Researcher: The target is bacterial dTDP-4-dehydrorhamnose 3,5-epimerase.

Target sequence: MESNFKTSTSSIDDLLIIQRFSRDDSRGFFSKIFNFEDFEQLGLDFQVVQINQSLTKKKGSVRGLHFQFPPAAETKMVSCIRGEVFDVALDLRKGSKSFLGWHGEVLSEKNFKSLLIPKGFAHGFQTLTDDCEMLYLHTEKYSPELEGALNVNDPAIKIQWPLEISQISERDKQHPYITQEFKGVLV

Starting minibinder: MELYRFELVEVLDRKTGKPYIVIKYMYRNPETGEVFPGPAQFTFPADDKEALREAEAFVARQNRRLAQ

Modelled complex:
Amino acid sequence: MESNFKTSTSSIDDLLIIQRFSRDDSRGFFSKIFNFEDFEQLGLDFQVVQINQSLTKKKGSVRGLHFQFPPAAETKMVSCIRGEVFDVALDLRKGSKSFLGWHGEVLSEKNFKSLLIPKGFAHGFQTLTDDCEMLYLHTEKYSPELEGALNVNDPAIKIQWPLEISQISERDKQHPYITQEFKGVLV
Amino acid sequence: MELYRFELVEVLDRKTGKPYIVIKYMYRNPETGEVFPGPAQFTFPADDKEALREAEAFVARQNRRLAQ
């Protein structure tokens, strides 16, 4: 195995699971999270301009569902570097055969998986342990005027969260449910 | 927090300078009266006249409903 990364398809077109690897010794491990050249060799055009980290302390906490509209639409790679989360990508692409369909993937410090989320998807997660740290690589800077969000409990979406929701921000709790007027994101 | 009204806002594409129109929510704290922006609902290029007409109709309709 000569690559530092392996891609797998999901049930949703263009949504990729990235398998990372570790090199272990008695001191611990080393694992690449991202390498531009390796991604290019896999056919991935992933131009990172921003990297962010979060800590979510309580098991069962939910964040999301967030995205940015054009012209600030982004590709995002999400990794769990401490703990374990149920990570969700929701297809919002106008005209997609999987429009409003979602994929959930368990990401953890132990499984070395990341989710590569294309433009036109919303993202959220539920913590499955206490003290989850997430690392986010973005192809666009934060643009508050173009930030979109959807409700994690939206009945049109029907995300199956593995746990009862233990914490959610007031902002994320208040997102209105989508209506027939929601047309998705043109990417 | 309660949904207060919708607005159309212009933003520029950072890379090209091309203008886009954004439909945004505005929220109000019912206890303090403070108003602040919520998430974007939809965007389109500013020169898309049909999308603009549709967005103006949507905003007018929703704001009439919210004024009840």

Modeller: All structures and binding outcomes here are computed predictions, not measurements.

Researcher: The first variant is A40->L. This binder loop alanine rests against target F69 and L146 and shares a backbone hydrogen bond with E147. What does leucine do?

Modeller: Predicted affinity falls, and the binder has no reliable placement on the target. The paired backbones may leave too little room for leucine. The starting design remains the current lead.

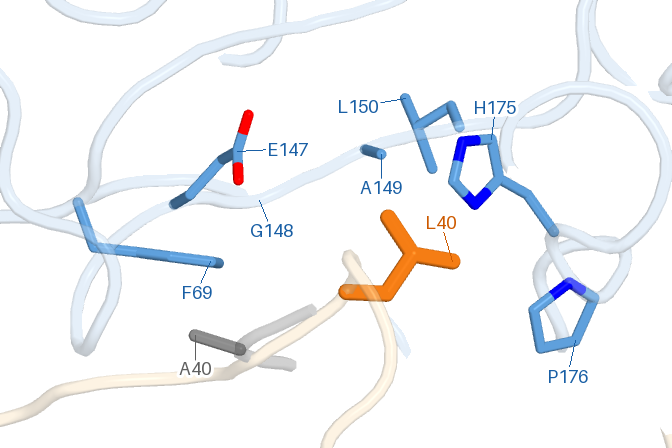
A40->L overlaid on the starting pose, with the old side chain gray, the new one orange, and target residues including F69 and E147 blue. Dashes in these pictures mark polar contacts in a single prediction; the discussion ignores those that don't recur across predictions.

Researcher: What about K24->M, in the binder's second strand? The lysine only grazes target P144 and E145.

Modeller: That variant is expected to be a weaker binder, and its pose is uncertain. Despite the light contact, a positive charge near acidic E145 may be useful. Lysine stays.

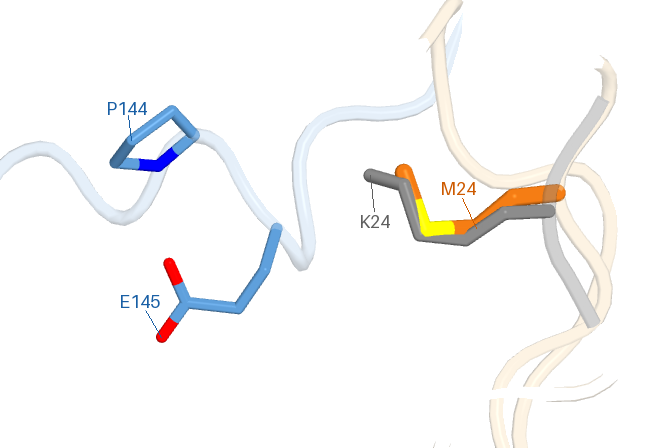
K24->M beside target P144 and E145.

Researcher: On the same strand, binder Y20 lies against target P71. How does Y20->W fare?

Modeller: Predicted affinity rises sharply, making this the current lead. Tryptophan covers both P70 and P71 of the target, and its broader aromatic face probably suits the neighboring proline rings. Elsewhere, binder F42 gains contact with target G184 and L186, while binder R14 loses its hydrogen bond to the target's Y142 backbone and approaches the like-charged K141.

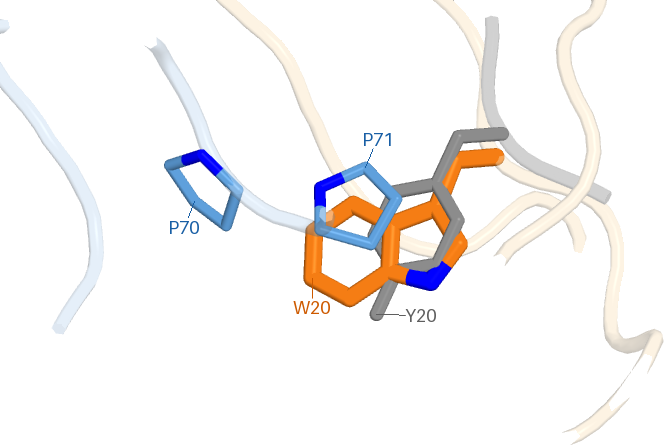
Y20->W with target P70 and P71.

Researcher: With W20 in place, F42 in the binder's fourth strand sits against target K183, G184 and L186. What follows from F42->V?

Modeller: A weaker binder is expected, so phenylalanine is kept. Valine merely brushes target F69 and seems too short to reach the patch the ring covers.

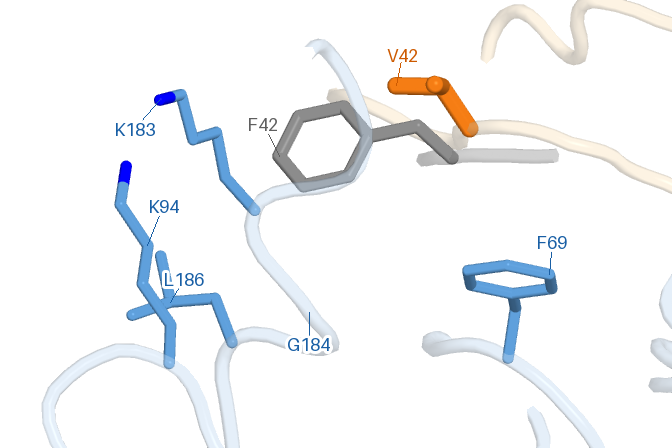
F42->V with target F69, K183, G184 and L186.

Researcher: D13, in the binder's first strand, touches target P71. What happens with D13->F?

Modeller: Predicted affinity falls steeply. The ring contacts target P71, A72 and L146, and binder T16 also reaches P71. However, binder V11 loses target L146, and binder F42 loses target K183. The contacts don't clearly explain so large a drop, though aspartate may help shape the adjoining binder loop. The swap is dropped.

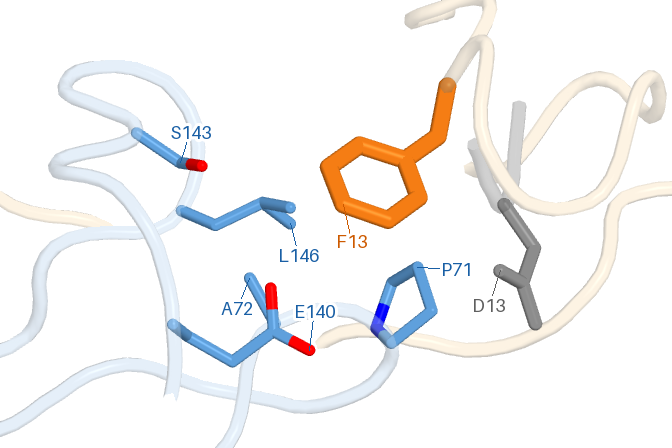
D13->F near target P71, A72 and L146.

Researcher: Back at binder A40, which touches target F69 and L146 and pairs with the E147 backbone, what does A40->M give?

Modeller: It is expected to be a much weaker binder than the current lead, and no dependable pose emerges. Methionine is more flexible than leucine, but that apparently cannot make up for its bulk.

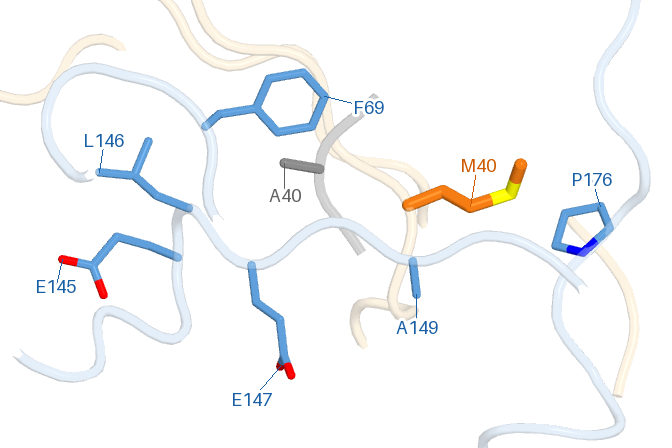
A40->M overlaid on the current lead's pose, near target F69, L146 and E147.

Researcher: Binder V11, in the first strand, leans on target E145 and L146. And V11->M?

Modeller: Predicted affinity falls, so valine stays. Methionine touches the same two residues, but binder F42 loses its contacts with target K183, G184 and L186. The longer side chain may shift how the binder sits, at a cost elsewhere in the interface.

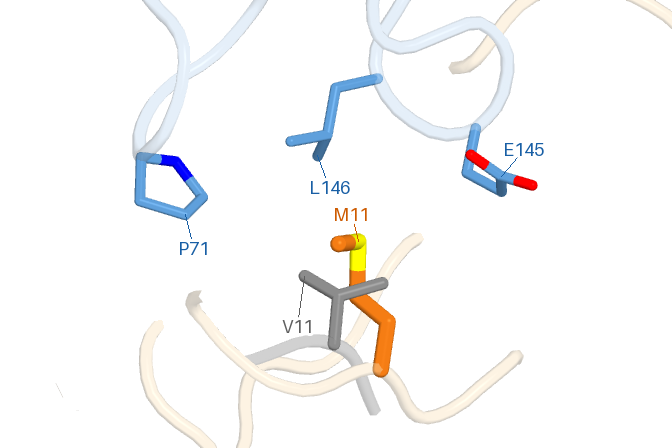
V11->M with target P71, E145 and L146.

Researcher: Q41, in the binder's fourth strand, makes only glancing contact with target F69 and F182. How does Q41->Y compare?

Modeller: This variant is expected to be a stronger binder and becomes the current lead, carrying W20 and Y41. Tyrosine lies against target F182 and hydrogen bonds to its backbone, so the gain plausibly comes from combining a ring with a polar tip. Binder R14 also no longer sits close to target K141.

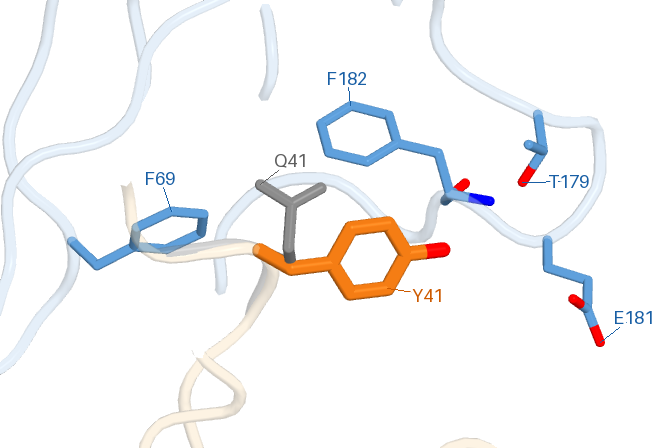
Q41->Y beside target F69 and F182.

Researcher: In the binder's helix, F58 rests on target E181. What is the effect of F58->K?

Modeller: Predicted affinity falls, and F58 is retained. Lysine hardly reaches E181 despite their opposite charges. Binder K24 gains a salt bridge to target E145, but target K183 loses both its contact with binder F42 and its salt bridge to binder E54. The ring probably helps seat the helix in a way that flexible lysine cannot.

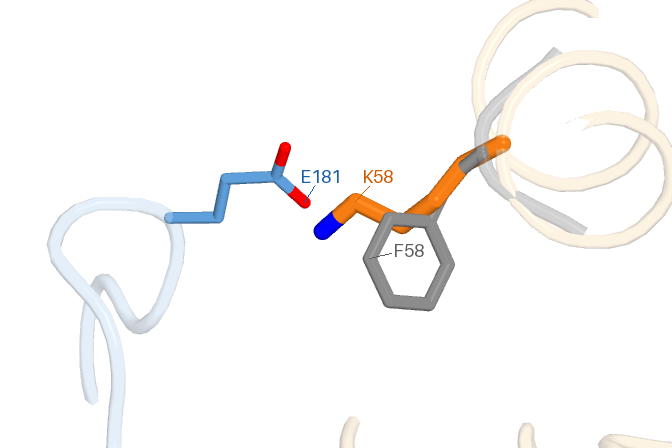
F58->K next to target E181.

Researcher: Binder Y25, in the second strand, lies against target P176. What about Y25->H?

Modeller: Predicted affinity is essentially unchanged, so the current lead stands. Histidine keeps the P176 contact, suggesting that either ring can serve against this proline.

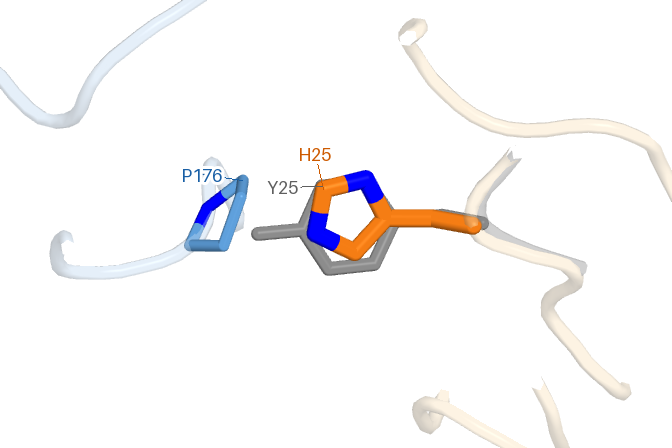
Y25->H with target P176.

Researcher: T43, in the binder's fourth strand, touches target F69 and hydrogen bonds to the P70 backbone. How does T43->W do?

Modeller: A far weaker binder is expected, with no trustworthy pose. Tryptophan removes the hydroxyl and adds considerable bulk, and either could spoil a close fit. Threonine stays.

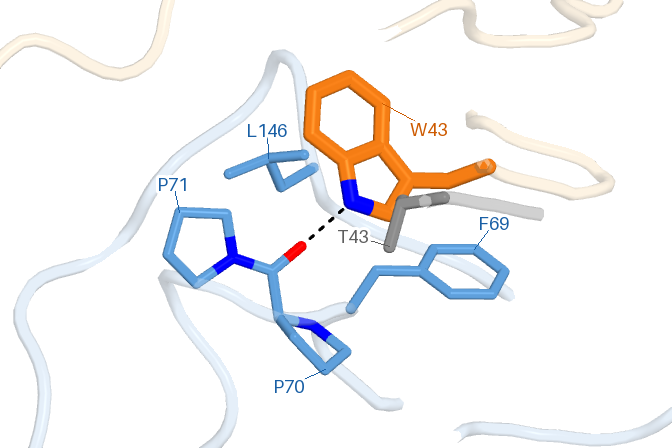
T43->W among target F69, P70, P71 and L146.

Researcher: In the current lead, binder loop residue R14 hydrogen bonds to target S143. What does R14->K change?

Modeller: Predicted affinity holds about level, and the swap is not carried forward. Lysine makes no lasting contact with the target, which suggests that arginine's hydrogen bond contributes little.

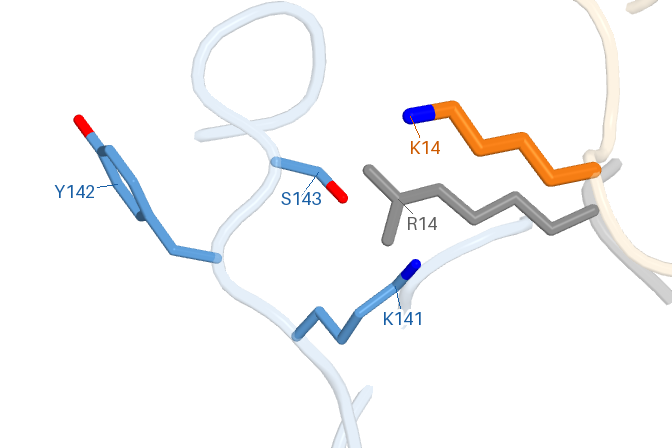
R14->K near target K141, Y142 and S143.

Researcher: Binder A40 now rests on target F69 and retains its backbone bond with E147. What is predicted for A40->Y?

Modeller: Predicted affinity falls a long way, and the binder cannot be placed with confidence. As with leucine and methionine, crowding beside the paired backbones is the likely cause. Alanine is kept.

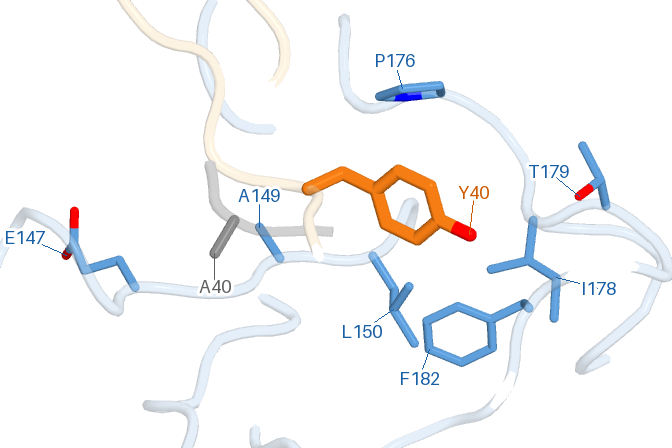
A40->Y overlaid on the current lead's pose, near target E147, A149, P176 and F182.

Researcher: And R14->Y, replacing the binder arginine that bonds to target S143?

Modeller: It is expected to bind about as well as the current lead, which keeps arginine. Tyrosine hydrogen bonds to target E140 and lies against K141. This loop position appears tolerant, since quite different contacts give similar results.

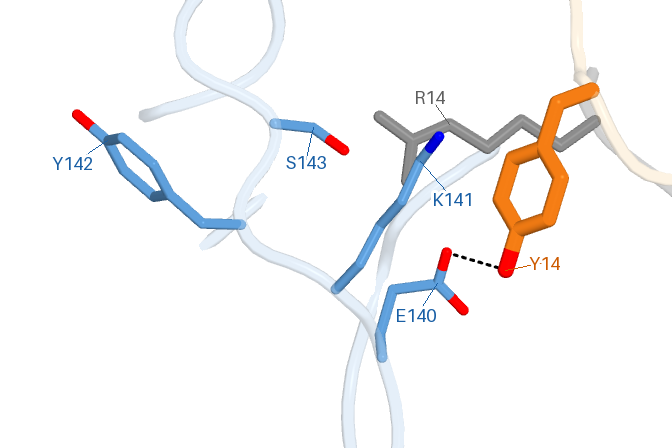
R14->Y with target E140, K141 and S143.

Researcher: At the binder's N-terminus, M1 just skims target Q174. What comes of M1->D?

Modeller: There is little change in predicted affinity, and methionine stays. Aspartate also only brushes Q174, so this position is probably too peripheral to matter much.

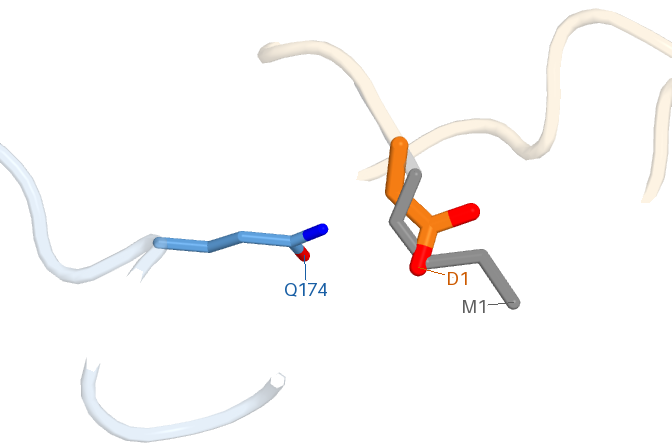
M1->D beside target Q174.

Researcher: Which design ranks highest overall?

Modeller: The one carrying Y20->W/Q41->Y. It has a confidently modelled interface and is expected to be a much stronger binder than the start.

Final sequence: MELYRFELVEVLDRKTGKPWIVIKYMYRNPETGEVFPGPAYFTFPADDKEALREAEAFVARQNRRLAQ

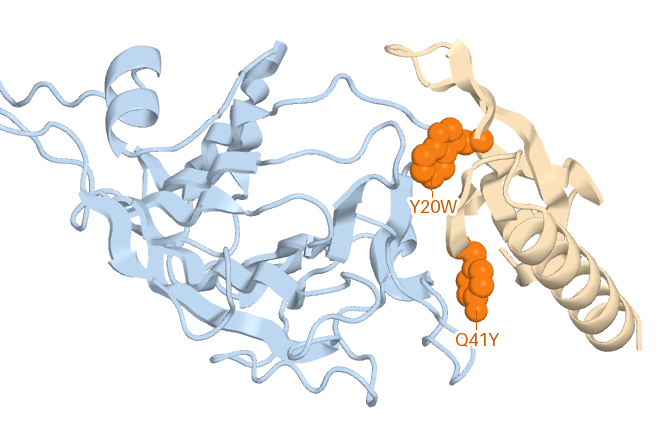
The whole final complex, with the target pale blue, the binder pale orange, and the side chains from Y20->W/Q41->Y as orange spheres.

Researcher: What does this target want from a binder?

Modeller: The predictions favor aromatic side chains at several binder positions: W20 across target P70 and P71, Y41 at target F182, F42 over target K183, G184 and L186, and F58 on target E181. They favor small residues where the binder meets the backbone around target F69: A40 paired with target E147, and T43 bonded to target P70.

Binder K15, E54 and R61 form modelled salt bridges to target E140, K183 and E181 respectively, though no swap tests them directly. Binder positions 1, 14 and 25 tolerate the alternatives tried, whereas V11, D13 and K24 each outrank their replacement. Above all, the predictions argue against bulk at binder positions 40 and 43 and phenylalanine at 13, and they also discourage giving up the rings at 42 and 58.